Side-chain replacements in a minibinder against a Streptosporangiaceae sensor domain

The target was a sensor domain-containing protein from Streptosporangiaceae, possibly just one domain of it, with this sequence: MNRGLWSTLACAALLLAGCTSGGGQYTDGEVHQELVRLRQMLNRSPALPDGFSDKAQPAWKPPFAAGSRACRAILQATSGHAPPRAIMAQAAVTYEGDLLGELAAVGLASYTGGEADWHMRDLGKALDGCASLASGSGTSLPMRDLPLPVLGDGVDGAVARQARGRLNGYPYALNLMLVRSGDTIISIVHTGLSKVDSKRTQQLARSFLK

Its binding site combined one face of a helix, a neighbouring strand and the loop leading into that strand. The starting design was a 67-residue minibinder: MVLIKVYTKENPNYEWEEEKLEEILSQDRVTVIDAIARKGGKRYRYYVFEYEGKTFVAEVEELEEED

All structures and effects on binding described here came from computed models of the complex, not from measurements.

At the start, the binder's third strand paired with the target strand through backbone hydrogen bonds, binder I36 to target Q90 and binder R38 to target M88. Side chains from the binder's sheet lay against the target helix from D28 to L42. Each mutant was made from the best design so far, the incumbent, and compared with it.

The first mutant, R43L, replaced an arginine on the binder's fourth strand that had no lasting contact with the target. It was predicted to bind more tightly and became the incumbent. The leucine only grazed target I87, but hydrogen bonds appeared from binder R38 to the I87 backbone and from the backbone of binder V48 to target R39. Binder K5 lost its salt bridge with target D28. A medium-sized nonpolar residue may have let this edge of the sheet settle against the target loop.

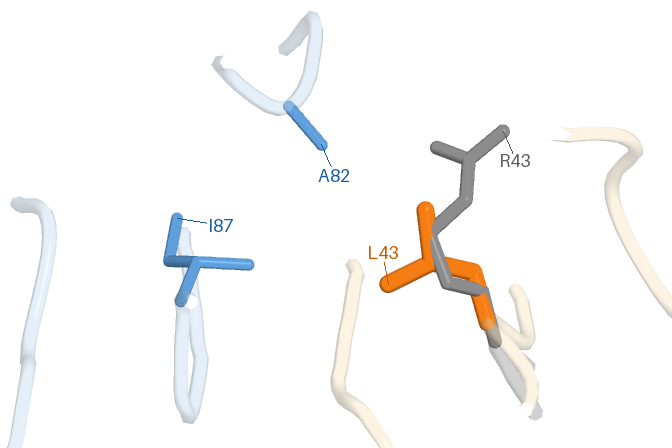
R43L near target A82 and I87, with the old side chain gray, the new one orange and target residues blue. Here and below, any dashes link polar atoms that lie close in one sampled model; some don't hold up in repeat predictions, and the text doesn't count them.

Y46M, on the same strand, exchanged a tyrosine that rested on V31 and L35 of the target helix. Predicted binding was about the same, so the tyrosine stayed. Methionine kept the contact with L35 but not V31, with scattered gains and losses elsewhere. A flexible hydrophobic chain seemed an adequate substitute for the ring.

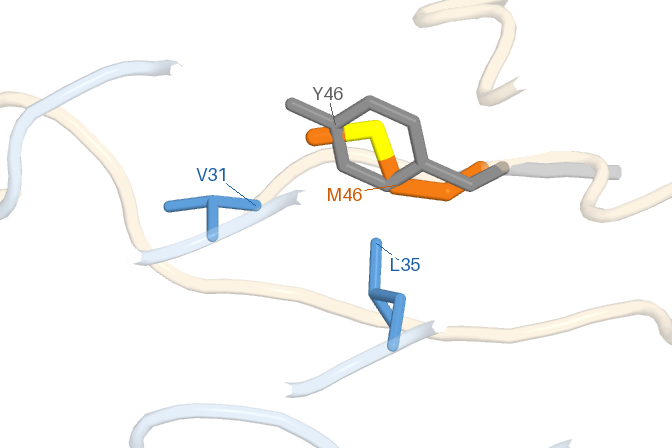
Y46M beside target V31 and L35.

Y46K put lysine in place of that same tyrosine over target V31 and L35. This mutant was predicted to bind more weakly and was set aside. The lysine scarcely reached L35. Taken with methionine, this suggested that the position needed to give L35 nonpolar cover, something a chain with a charged tip does poorly.

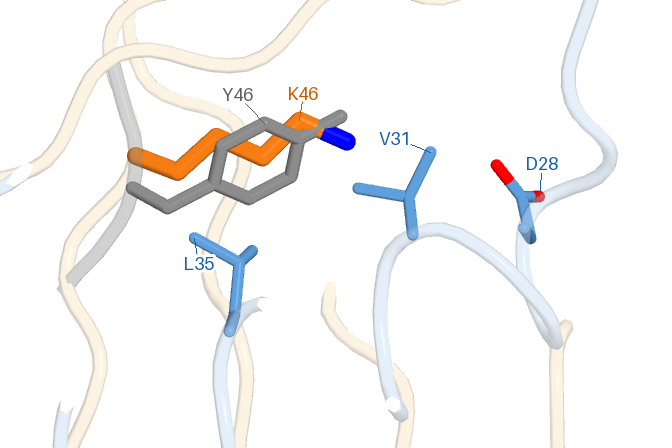
Y46K with target D28, V31 and L35.

On the binder's third strand, A37M enlarged an alanine tucked against target L35 and A89. The models predicted much weaker binding, and alanine was retained. Methionine kept those partners and also reached target Y26, V31 and E34. The extra contacts probably reflected crowding where the target's helix and strand met.

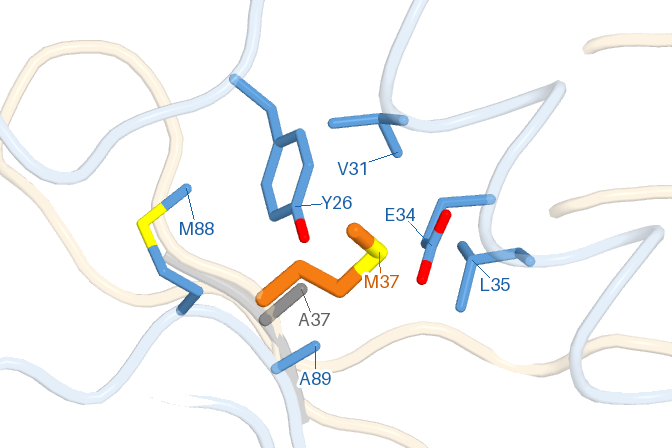
A37M among target Y26, V31, E34, L35, M88 and A89.

D67E lengthened the binder's C-terminal aspartate, which had no stable partner on the target. Predicted binding hardly moved, and the incumbent stood. Glutamate found no partner either, consistent with a loose end outside the interface.

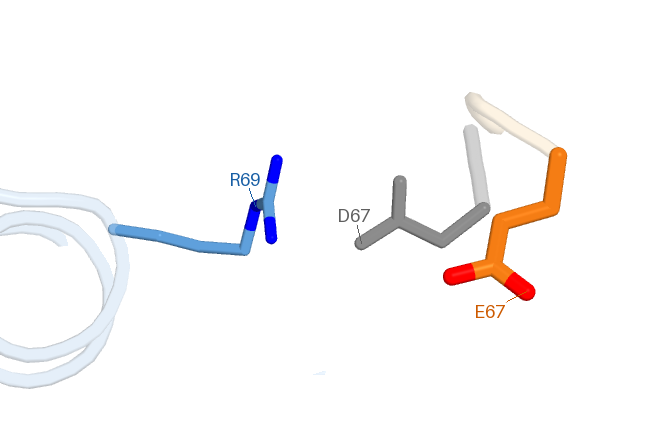
D67E shown with target R69.

V57H changed a valine on the binder's fifth strand that lay against target H32. It was predicted to bind far more weakly and was dropped. The complex could not be modelled reliably, so no new contacts could be assigned. A larger, polar ring may have been hard to accommodate against the helix.

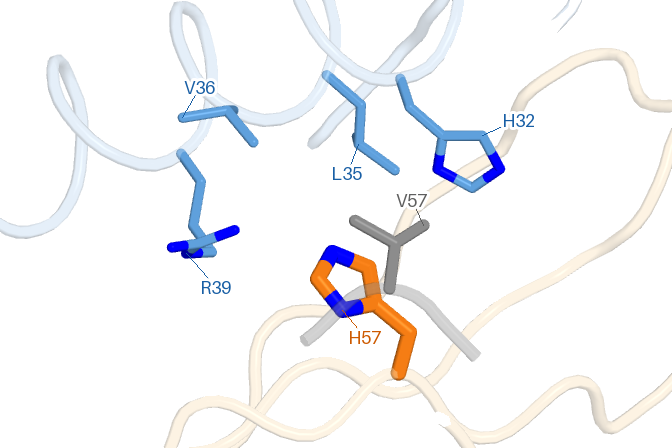
V57H with target H32, L35, V36 and R39.

D67N removed the side-chain charge from the binder's unengaged terminal aspartate. The prediction was essentially unchanged, and the replacement was not kept. Asparagine also stayed clear of the target, although binder K5 regained its salt bridge with target D28. Charge at position 67 appeared to matter little.

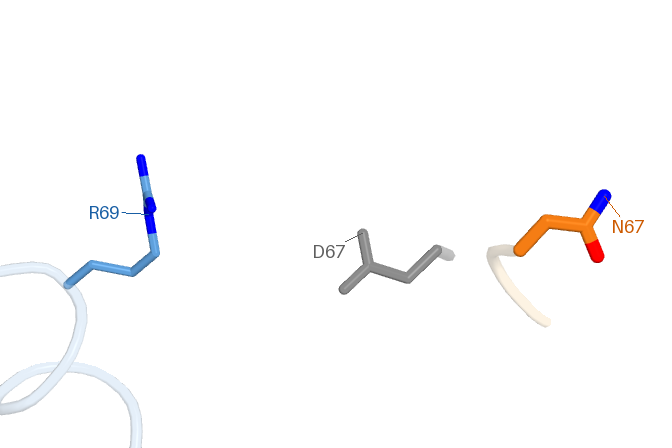
D67N shown with target R69.

F49V shrank a phenylalanine on the binder's fourth strand that only brushed target R39. Weaker binding was predicted, so phenylalanine remained. Valine made no persistent contact, the backbones of binder T31 and V48 lost their hydrogen bonds to R39, and binder T55 left target V36. Meanwhile binder D34 engaged target A59 and A92. The ring may have acted indirectly, supporting the part of the binder that faced the helix.

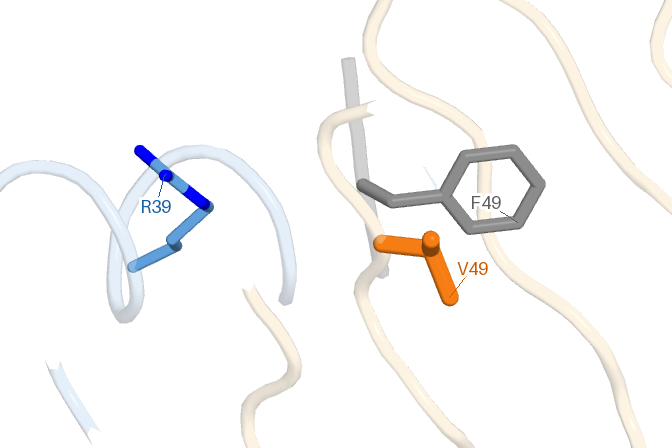
F49V next to target R39.

K9A trimmed a binder loop lysine that lightly touched target H32. The mutant was predicted to bind about as well as the incumbent, which stayed. The alanine's backbone hydrogen-bonded to H32, and the salt bridge between binder K5 and target D28 reappeared. The long side chain at position 9 seemed dispensable.

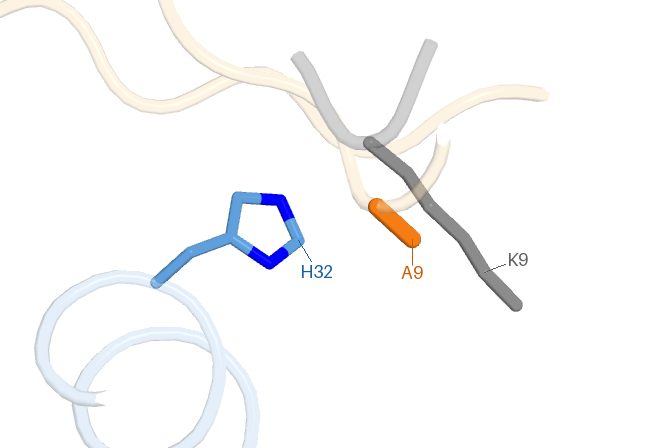
K9A beside target H32.

I33V shortened an isoleucine on the binder's third strand that sat against target R39 and L42. There was no appreciable change in predicted binding, and isoleucine was kept. Valine held on to R39 while losing L42, suggesting that nonpolar contact with the arginine's stalk was enough.

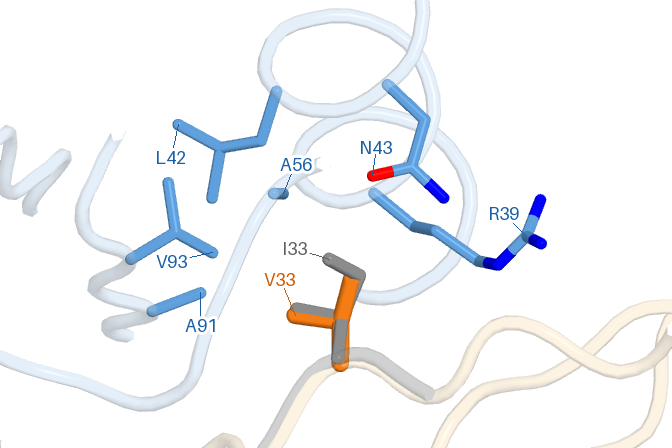
I33V among target R39, L42, N43, A56, A91 and V93.

V57Q substituted glutamine for the binder valine resting on target H32. Predicted binding was far weaker, leaving the incumbent in place. No trustworthy arrangement of the complex emerged. Glutamine and histidine are both larger and more polar than valine, so size, polarity or the loss of a good strand-forming residue could have been responsible.

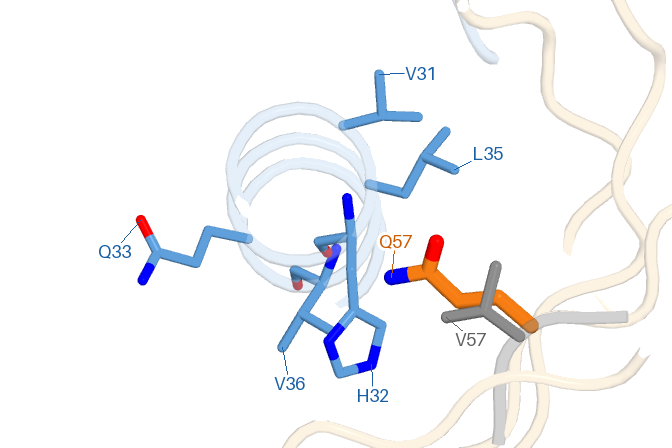
V57Q laid onto the incumbent's pose, with target V31, H32, Q33, L35 and V36.

A37W introduced tryptophan where the binder's alanine met target L35 and A89. This mutant was predicted to bind much more weakly and was discarded. Its placement on the target was uncertain, but a space apparently too tight for methionine was unlikely to admit an indole ring.

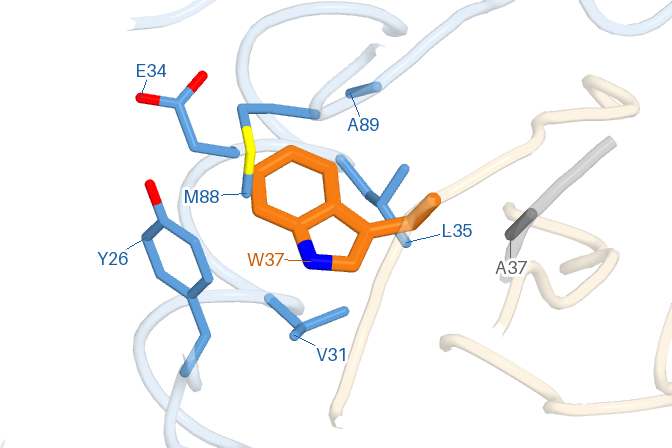
A37W with target Y26, V31, E34, L35, M88 and A89.

L43Y revisited the binder leucine that grazed target I87. It was predicted to bind more weakly, so leucine carried on. Tyrosine lay against I87 and hydrogen-bonded to the backbone of target R85, while binder R38 lost its bond to the I87 backbone. That bond was also absent with arginine at 43, so leucine may have helped by letting R38 reach the loop.

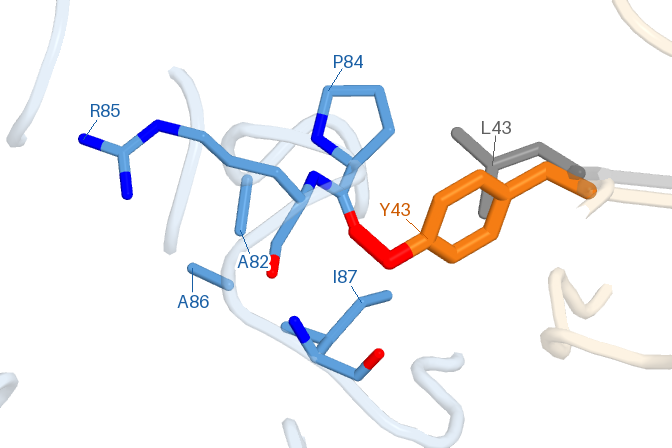
L43Y beside target A82, P84, R85, A86 and I87.

D34I replaced an aspartate on the binder's third strand that made glancing contact with target A91 and A92. Tighter binding was predicted, and R43L+D34I became the incumbent. Isoleucine touched those alanines just as lightly; elsewhere, binder R38 settled against target R85 and binder V57 lost contact with target H32. The contacts did not clearly explain the gain. Isoleucine favors strands much more than aspartate does and may have steadied the pairing edge.

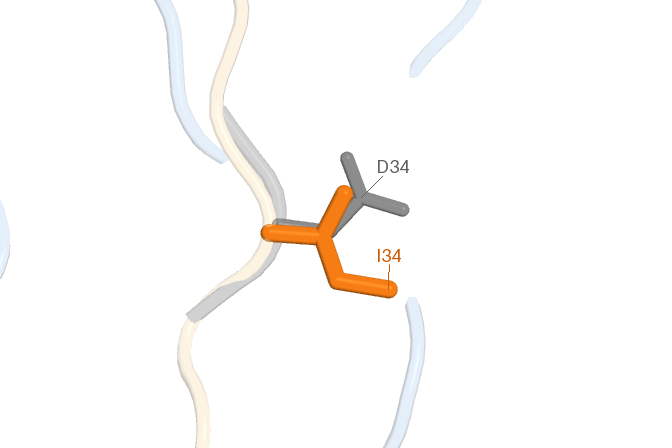
D34I, with no target residue close enough to be drawn.

Y7W, on the binder's first strand, swapped a tyrosine that leaned on target H32. The mutant was predicted to bind more tightly, making R43L+D34I+Y7W the incumbent. Tryptophan lay against both H32 and target Q33 and hydrogen-bonded to H32, while binder V57 recovered its contact with that histidine. The broader ring probably covered this polar stretch of helix better while still offering a hydrogen-bond donor.

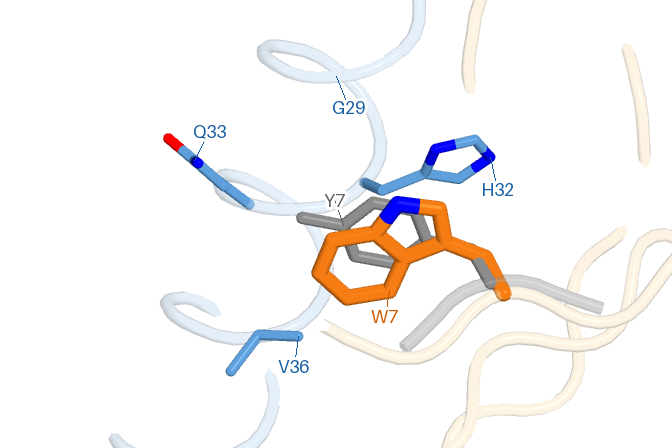
Y7W with target G29, H32, Q33 and V36.

I33S put serine in place of the binder isoleucine lying on target R39 and L42. Binding was predicted to be far weaker, and the incumbent held. Serine hydrogen-bonded to R39, but the binder shifted and its V48 came away from target L35. Since valine had been tolerated, the position seemed to need branched nonpolar bulk that a hydrogen bond could not replace.

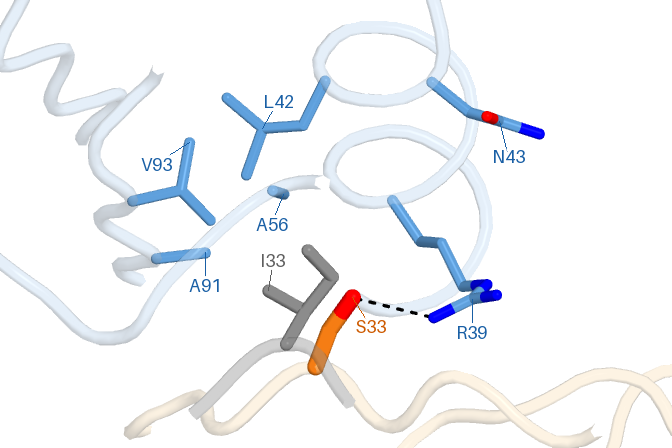
I33S among target R39, L42, N43, A56, A91 and V93.

A37V added a branch to the binder alanine between target L35 and A89. It was predicted to bind more weakly and was not adopted. Valine contacted target V31 and L35 but no longer A89. Among other rearrangements, binder W7 left target Q33 and binder R38 lost its backbone hydrogen bond to target Y26. The penalty was milder than with methionine or tryptophan, as would fit a space sized for alanine.

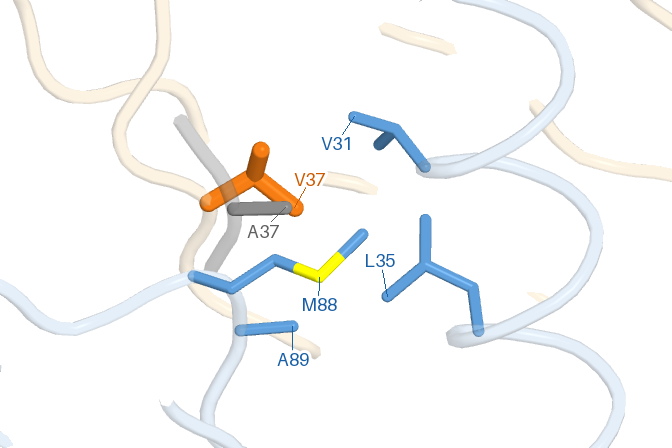
A37V with target V31, L35, M88 and A89.

N13E placed a negative charge at a binder loop asparagine that had no regular contact with the target. Predicted binding stayed level, and asparagine was retained. Glutamate was equally unengaged, presumably too distant to matter.

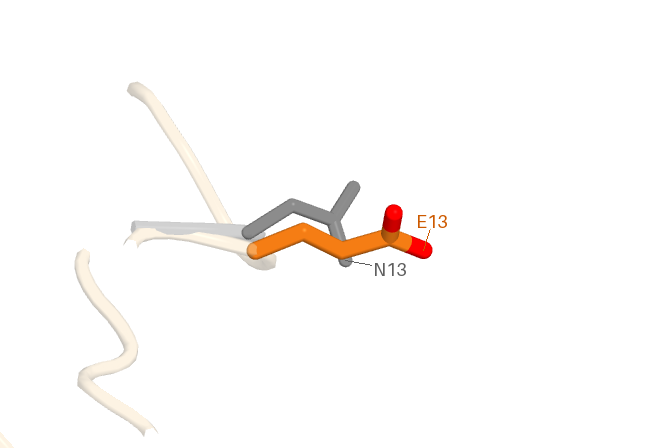
N13E, with no target residue near enough to be shown.

The best design overall was Y7W+D34I+R43L, which had a confidently modelled interface and was predicted to bind far more tightly than the start. Its sequence was: MVLIKVWTKENPNYEWEEEKLEEILSQDRVTVIIAIARKGGKLYRYYVFEYEGKTFVAEVEELEEED

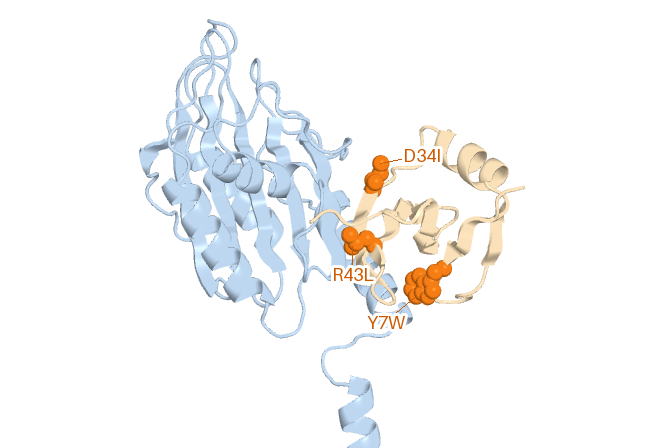
The final complex, with the target pale blue, the binder pale orange and the side chains that differ from the start as orange spheres.

The predictions favored a binder that paired its third strand with target M88 and Q90 and presented a close-fitting, mostly nonpolar face to the helix. That meant alanine at binder position 37 against target L35 and A89, isoleucine or valine at 33 against target R39, and tyrosine or methionine at 46 over L35. Around target H32, they preferred valine at binder position 57 and tryptophan at 7. At the binder's margins they favored leucine at 43, isoleucine at 34 and phenylalanine at 49, despite little direct contact, and were indifferent to the replacements tried at 9, 13 and 67. The changes to avoid were added bulk at 37, larger polar residues at 57, serine at 33, lysine at 46, arginine or tyrosine at 43 and valine at 49, even where these brought new contacts.